Changing a nanobody against a fungal inhibitor I9 domain

The target was an inhibitor I9 domain-containing protein from a fungus of uncertain classification.

Target sequence: MSAKTGSYIVVFKPDTPDHVIEKAAKDVEASGGKIGHRYDSTMKGFSATVPDQVITTFQAHENLDYIEADGEVTAYAKSVGIGK

The site combined a helical stretch, including D52, I55, F58 and Q59, with a strand running from D65 to A69. It offered hydrophobic side chains, acidic groups and backbone available for hydrogen bonding.

Starting nanobody: EVQLLESGGGLVQAGDSLRLSCAASGRTSGIPLMGWFRQAPGKEREFVAAIRRRGGRTYYADSVKGRFTISRDNAKNTVYLQMNSLKPEDTAIYYCAAAKIVIDYLVTETSLYDYWGQGTQVTVSS

The predicted pose of the binder on its target:
Amino acid sequence: MSAKTGSYIVVFKPDTPDHVIEKAAKDVEASGGKIGHRYDSTMKGFSATVPDQVITTFQAHENLDYIEADGEVTAYAKSVGIGK
Amino acid sequence: EVQLLESGGGLVQAGDSLRLSCAASGRTSGIPLMGWFRQAPGKEREFVAAIRRRGGRTYYADSVKGRFTISRDNAKNTVYLQMNSLKPEDTAIYYCAAAKIVIDYLVTETSLYDYWGQGTQVTVSS
């Protein structure tokens, strides 16, 4: 049985190079996830729908700032001009 | 990167109250989840309570629900655990913890938490 999937906003530290974020997004896709939005001006990161166990692998990522889930985080991101 | 410092532990009588504090310092702006675990002698570390940075959602272990209240002061980067109606079985070392990743059904799992304090002893005598 596959792991439970969820929708997440993955945020990287402000000084993270774009190619690191691009690789992270590709790794999510290679692991069976689906990228929703990519952010590039106020917040470095992307949204994704992905198995929860793939999200937990980001715990060791040195450039990770934080990951939050559910629609409340997405609505907050929209209110501060992040993501479309 | 993130340091957590607990305070407020001590020796009290059954029925008393205590308030624990956990001050976070360092790179605290991105931490979405902070909480408390406890470890009694001879037992594994167990979840007590947690609170999300945004939205303020709280989580409690059944054994403390209604007696303990977790809260936060964003200006001070501090999380509090108000412990009322204390019982001898609440005796433990209480650890503050913080996580970079919030997955609701994993908030009780120690492996979710990236940063840990040194612990503060709470002893409740009968």
């Amino acid at each position: 049985m596959s792991a439970k999937t969820g929708s997440y906003i993955v945020v990287f530290k402000p000084d993270t190079p774009d190619h690191v974020i691009e690789k992270a997004a590709k790794d999510v896709e290679a692991s069976g996830g689906k990228i929703g939005h990519r952010y590039d001006s106020t917040m470095k990161g992307f949204s994704a729908t992905v198995p929860d166990q793939v999200i937990t692998t980001f715990q060791a990522h040195e450039n990770l700032d934080y990951i939050e889930a559910d629609g409340e985080v997405t609505a907050y991101a929209k209110s501060v001009g992040i993501g479309k | 990167e993130v340091q957590l410092l607990e305070s407020g532990g001590g020796l009290v009588q059954a029925g008393d109250s205590l308030r624990l504090s956990c001050a976070a310092s360092g790179r605290t702006s991105g931490i979405p989840l902070m909480g408390w675990f406890r470890q009694a002698p001879g037992k594994e570390r167990e979840f007590v309570a947690a609170i999300r940075r945004r939205g303020g959602r709280t989580y409690y272990a059944d054994s403390v629900k209604g007696r303990f209240t977790i809260s936060r002061d964003n200006a001070k980067n501090t999380v509090y655990l108000q412990m009322n109606s204390l019982k001898p079985e609440d005796t433990a070392i209480y650890y503050c913890a913080a996580a970079k990743i919030v997955i609701d059904y994993l908030v009780t799992e120690t492996s979710l938490y990236d940063y840990w304090g040194q612990g503060t002893q709470v002893t409740v005598s009968s």

Numbering runs sequentially along each chain, without an antibody scheme. Every structure and every effect on binding described here came from computation rather than experiment. Each mutant was compared with the parent sequence, meaning the best design up to that point.

Mutant 1. K100R+D114Y changed two CDR3 residues. K100 had made a backbone hydrogen bond with target I67, while D114 had hydrogen-bonded to and rested against target Q59. The pair was predicted to weaken binding and was dropped. The model could not place this nanobody reliably. Losing the aspartate's bond was one possible cause, although the two changes were not separated.

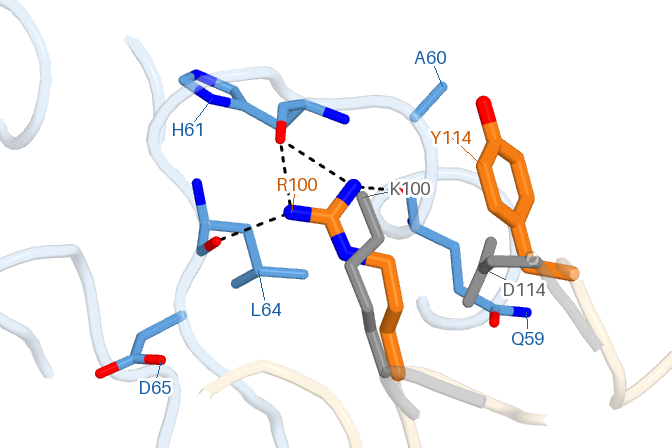
K100R+D114Y near target Q59, L64 and D65, with old side chains in gray, new ones in orange and target residues in blue. Each close-up shows one of several predicted models, with close polar atoms joined by dashes; the discussion ignores those that don't recur across predictions.

Mutant 2. R52N shortened a CDR2 arginine that had only grazed target A69. This was predicted to be helpful, and the mutant became the parent sequence. The asparagine had no consistent partner on the target at this stage, so the contacts did not explain the gain.

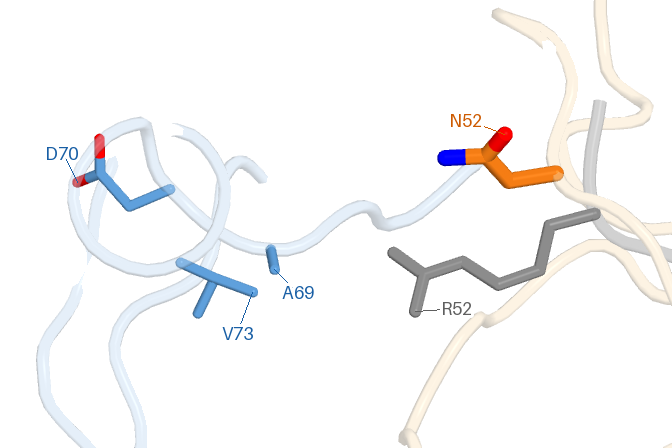
R52N beside target A69, D70 and V73.

Mutant 3. R53Y+G56Q also lay in CDR2, where R53 had formed a salt bridge with target E68 and G56 had made no lasting contact. By the model, the mutant was far less likely to bind. No dependable complex emerged. Tyrosine could not supply the positive charge for that bridge, though replacing a flexible glycine may also have strained the loop.

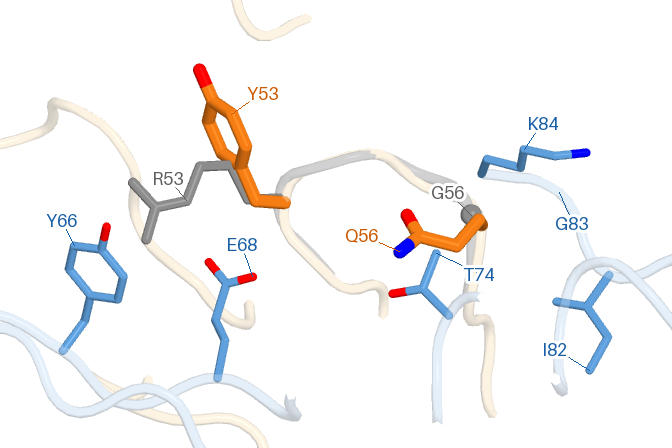
R53Y+G56Q laid onto the earlier design's pose, with target residues including Y66, E68 and T74.

Mutant 4. K100G+Y105N removed the CDR3 lysine whose backbone bonded to target I67, along with a tyrosine lying against target D52. The combination was predicted to be very damaging, and the binding geometry became uncertain. Glycine retains the backbone bonding groups, but its flexibility may have loosened the loop. Lost tyrosine packing could also have contributed.

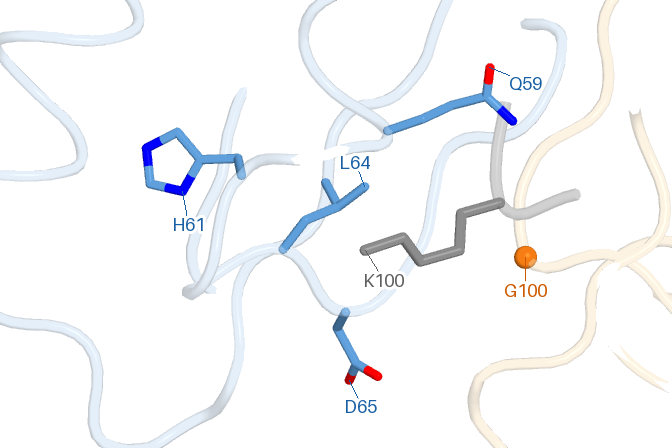
K100G near target Q59, H61, L64 and D65.

Mutant 5. I101S replaced a CDR3 isoleucine nestled among target F58, Q59, L64 and I67. This single change was predicted to weaken binding severely. The model found no convincing arrangement for the complex. A small, polar serine probably could not fill this largely hydrophobic patch, which suggested that I101 served as an anchor.

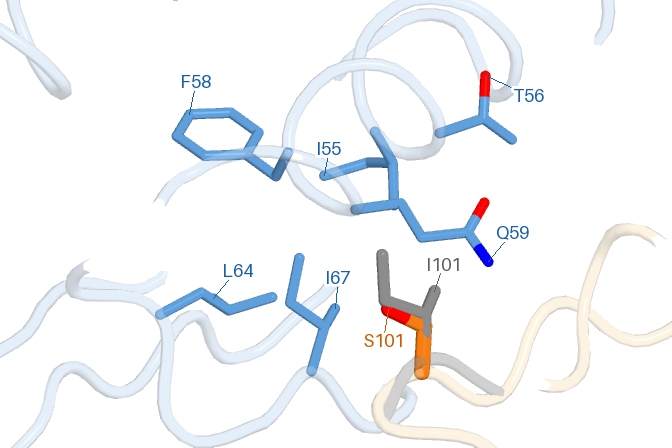
I101S laid onto the earlier design's pose, among target I55, F58, Q59, L64 and I67.

Mutant 6. G30D+R53L+D114N touched all three CDRs. G30 had brushed target D65 and Y66, R53 had paired with target E68, and D114 had hydrogen-bonded to target Q59. Together they were predicted to be very harmful. With no trustworthy structure, the cause stayed open: a new acid beside target D65, a missing salt bridge or a poorer partner for target Q59 could each have mattered.

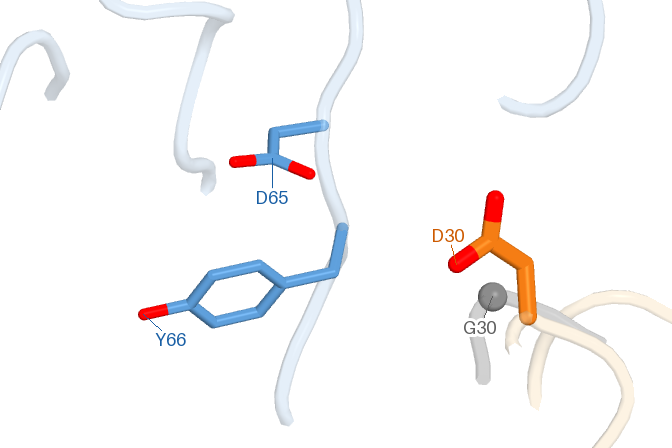
G30D beside target D65 and Y66.

Mutant 7. K100R+Y105S+L106F altered CDR3, where K100 had bonded through its backbone to target I67, Y105 had leaned on target D52, and L106 had scarcely reached target T56. A large strengthening of binding was predicted, and all three changes entered the parent sequence. R100 kept the backbone bond and added a hydrogen bond to the backbone of target Q59. S105 hydrogen-bonded to target D52, and the broader F106 settled against target T56. Any of these might have supplied the gain, but R100's presence here cast suspicion on D114Y in mutant 1.

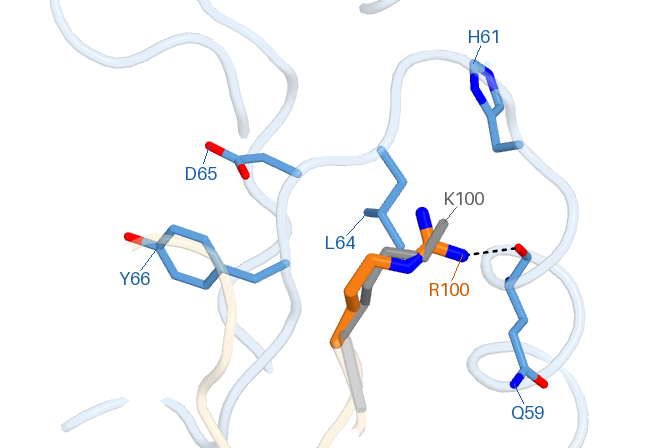
K100R with target Q59, H61, L64, D65 and Y66.

Mutant 8. R53G+V102I+S105K changed the CDR2 arginine paired with target E68, a CDR3 valine backbone-bonded to target I67, and the serine bonded to target D52. The model rated this mutant much less likely to bind. I102 kept the backbone bond and touched target E68, and K105 formed a salt bridge with target D52, but G53 lost steady contact. The new salt bridge may not have repaid the lost one, though no single change could be blamed.

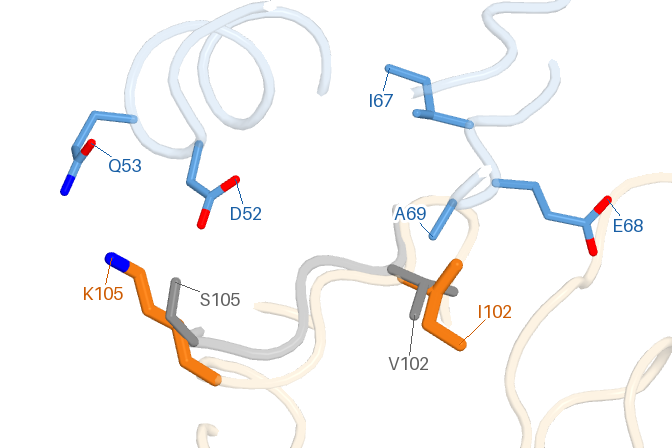
V102I+S105K with target D52, Q53, I67, E68 and A69.

Mutant 9. P32I+L112K replaced a CDR1 proline resting on target Y66 and E68, and a CDR3 leucine whose backbone bonded to target Q59. The predicted effect was harmful. I32 touched only target Y66, while K112 lost its bond and lay against target T56. Binder F106 gained contact with target Q53, but the salt bridges from binder R27 to target D65 and binder R53 to target E68 disappeared. Proline's rigidity may have helped hold the neighboring loops in position.

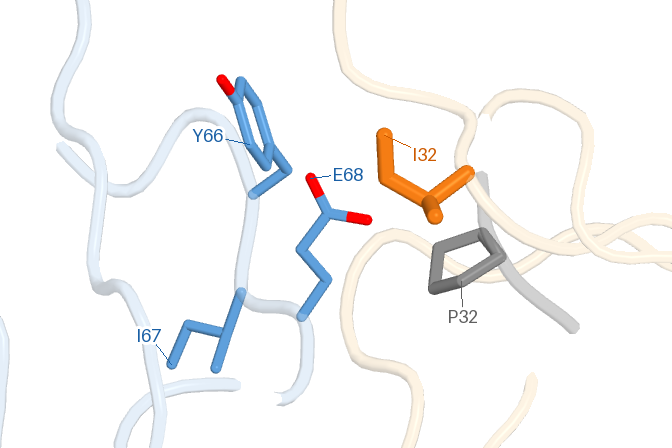
P32I beside target Y66, I67 and E68.

Mutant 10. G30S+S105D changed the CDR1 glycine skimming target D65 and Y66, and the CDR3 serine bonded to target D52. This pair was predicted to be advantageous and was carried into the parent sequence. S30 packed against and hydrogen-bonded to target D65. D105 formed a salt bridge with target K4, although it also sat near the like-charged target D52. Together, the new attractions apparently outweighed that repulsion.

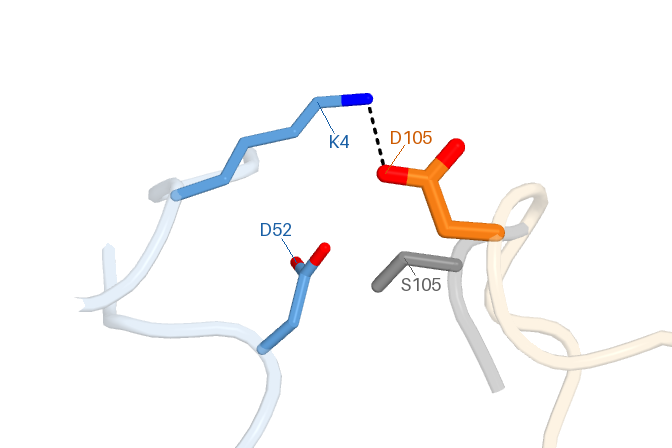
S105D with target K4 and D52.

Mutant 11. D114H replaced the CDR3 aspartate hydrogen-bonded to target Q59. Binding was predicted to weaken sharply. The histidine hardly reached that glutamine, and the backbone bond from binder L112 to it vanished too. The small carboxylate therefore seemed to organize several contacts, consistent with the poor showing of the mutants carrying tyrosine or asparagine here.

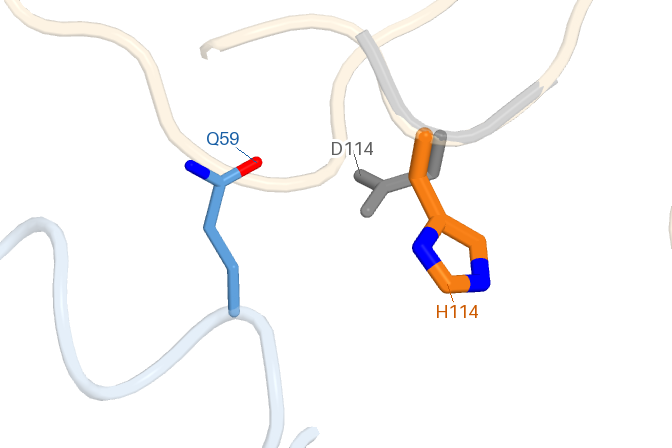
D114H beside target Q59.

Mutant 12. R100I changed the CDR3 arginine that lay against target L64 and bonded to the backbones of target Q59 and I67. This was predicted to be damaging. Isoleucine preserved the packing and the bond to target I67 but lost the bond to target Q59, and binder S30 no longer packed against target D65. Arginine's long reach and hydrogen-bonding tip probably added something that hydrophobic contact alone could not.

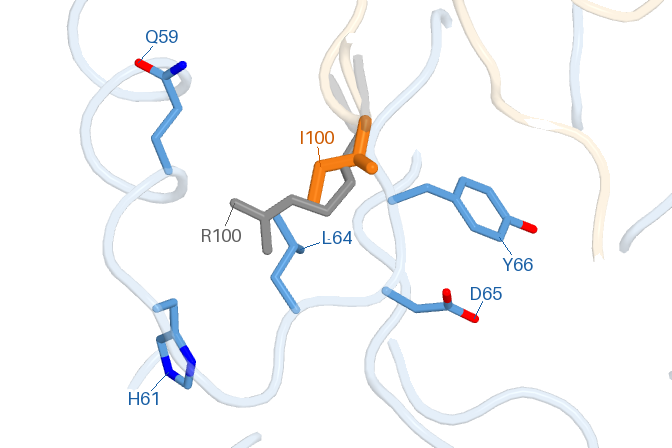
R100I with target Q59, H61, L64, D65 and Y66.

Mutant 13. V102F enlarged the CDR3 valine that bonded through its backbone to target I67 and touched target E68. The model predicted it to be tolerated, with no clear gain, so the parent sequence stayed. Phenylalanine kept both contacts. Elsewhere, binder D105 packed against target K4, and binder L112 traded its bond with target Q59 for contact with target T56. Position 102 seemed to work mainly through its backbone.

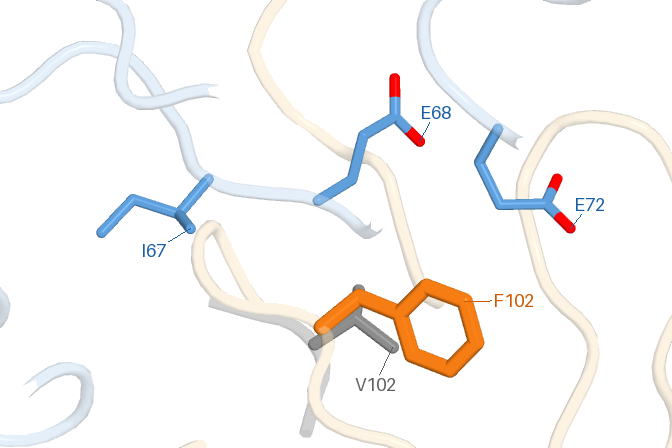
V102F with target I67, E68 and E72.

Mutant 14. N52H+Y113S replaced the CDR2 asparagine, which by now hydrogen-bonded to target E68 and E72, and a CDR3 tyrosine at the fringe of target Q59. This mutant was much less likely to bind, by the model, and its placement was unreliable. Histidine may have fitted the two glutamates poorly, or the tyrosine may have supported the shape of CDR3.

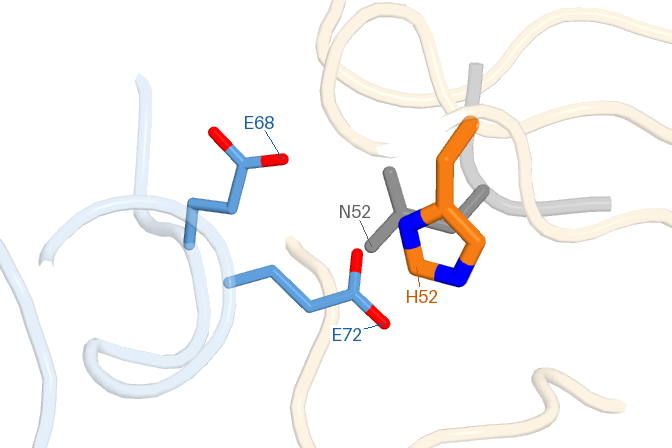
N52H near target E68 and E72.

Mutant 15. I103W put a large ring system in place of a CDR3 isoleucine seated against target Y8, D52 and I55. It was predicted to be highly damaging. Tryptophan contacted target D52, I55 and T56 but not Y8. Binder R54 gained packing with target E68 and Y76, while binder I101, F106 and D114 lost contacts with target F58, T56 and Q59, respectively. The extra bulk probably pushed CDR3 out of its seat.

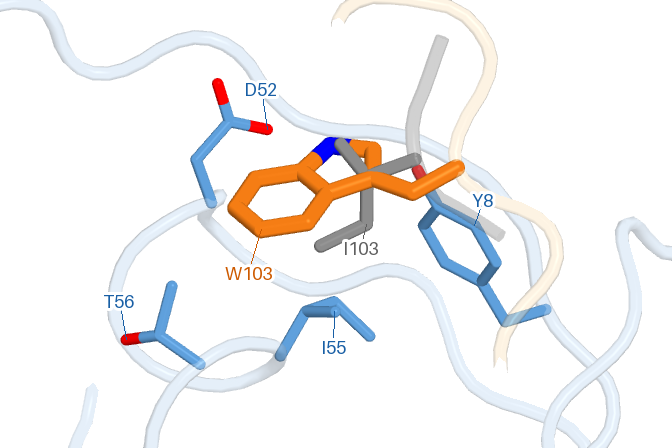
I103W among target Y8, D52, I55 and T56.

Mutant 16. S111N changed a CDR3 serine whose backbone hydrogen-bonded to target Q59. The prediction was that it was harmless but no improvement, and it was not kept. Asparagine made the same bond, presumably because that contact did not require a particular side chain.

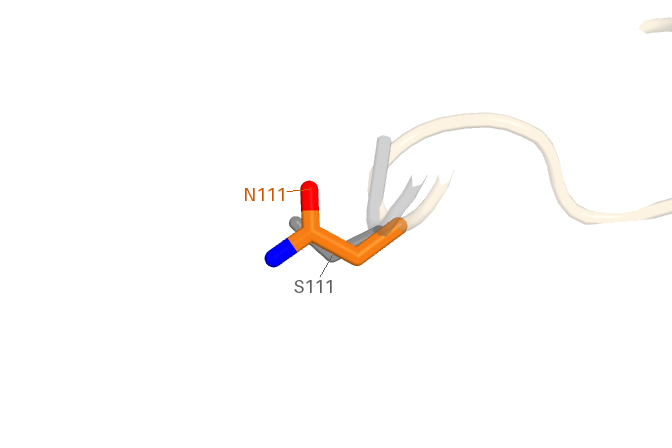
S111N, with no target residue close enough to be drawn.

Mutant 17. V102I+Y113K altered the CDR3 valine contacting target I67 and E68, and the tyrosine that lightly touched target Q59. A steep loss of binding was predicted, and no credible complex was found. Since position 102 had accepted phenylalanine, and mutant 14 had also lacked Y113, suspicion fell on losing the tyrosine. Still, isoleucine at 102 had appeared in mutant 8 as well, and neither change was tested alone.

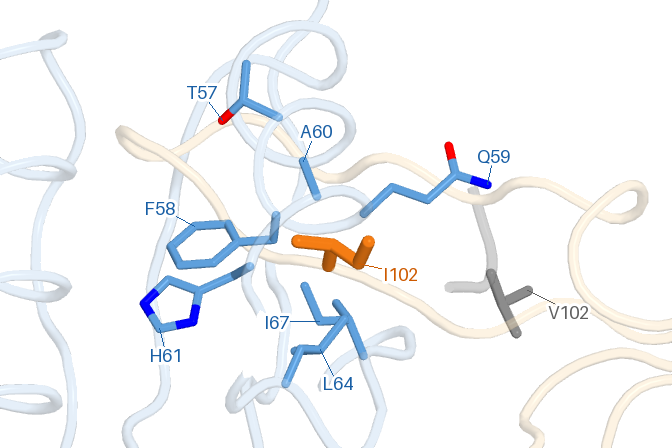
V102I laid onto the earlier design's pose, near target residues including F58, Q59, L64 and I67.

Mutant 18. L112N made a polar residue of the CDR3 leucine whose backbone bonded to target Q59. Predicted binding was essentially unchanged, and the parent sequence was retained. Asparagine preserved the bond, suggesting that leucine's hydrophobic side chain was dispensable, although lysine, accompanied by P32I, had not maintained it.

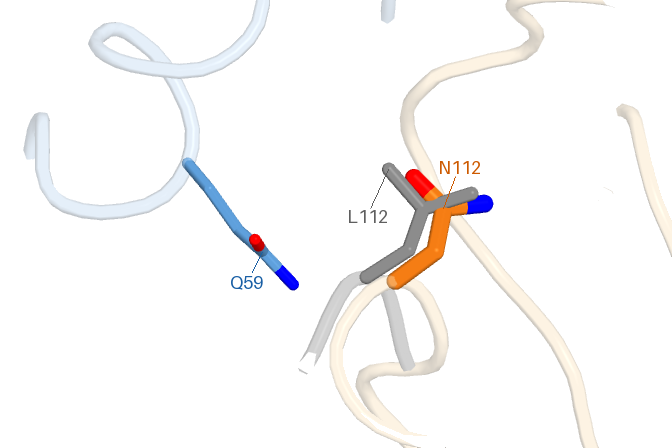
L112N beside target Q59.

The best design overall was mutant 10, carrying G30S+R52N+K100R+Y105D+L106F relative to the start. Its interface was modelled with confidence, and it was predicted to bind far better than the starting nanobody.

Final sequence: EVQLLESGGGLVQAGDSLRLSCAASGRTSSIPLMGWFRQAPGKEREFVAAINRRGGRTYYADSVKGRFTISRDNAKNTVYLQMNSLKPEDTAIYYCAAARIVIDDFVTETSLYDYWGQGTQVTVSS

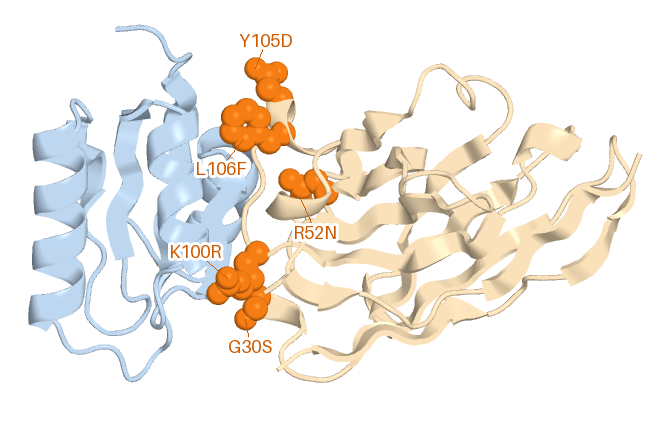
The final complex, with the target in pale blue, the binder in pale orange and side chains that differ from the start as orange spheres.

For this target, the predictions favored a CDR3 anchored by two isoleucines: I101 against target F58, L64 and I67, and I103 against target Y8 and I55. Beside them, the backbones of binder residues 100 and 102 paired with target I67. Target Q59 was a hydrogen-bonding hub, best served by arginine at binder position 100 and aspartate at 114, with backbone bonds from 111 and 112. Binder positions 102, 111 and 112 each allowed some side-chain variation.

Around that core, the predictions favored hydrogen-bond donors and positive charges facing target D65, E68 and E72. In the final model these were binder R27, S30, N52 and R54, with R54 making the salt bridge seen earlier from R53. Binder D105 near target K4 and F106 against the target helix were favored too, though only as parts of combined changes.

The clearest things to avoid, by the predictions, were a small polar residue at binder position 101, a bulky ring at 103, and loss of the side-chain hydrogen bonds at 100 or 114. Replacing binder P32, R53 or Y113 also looked risky, although that evidence came only from mutants with several changes.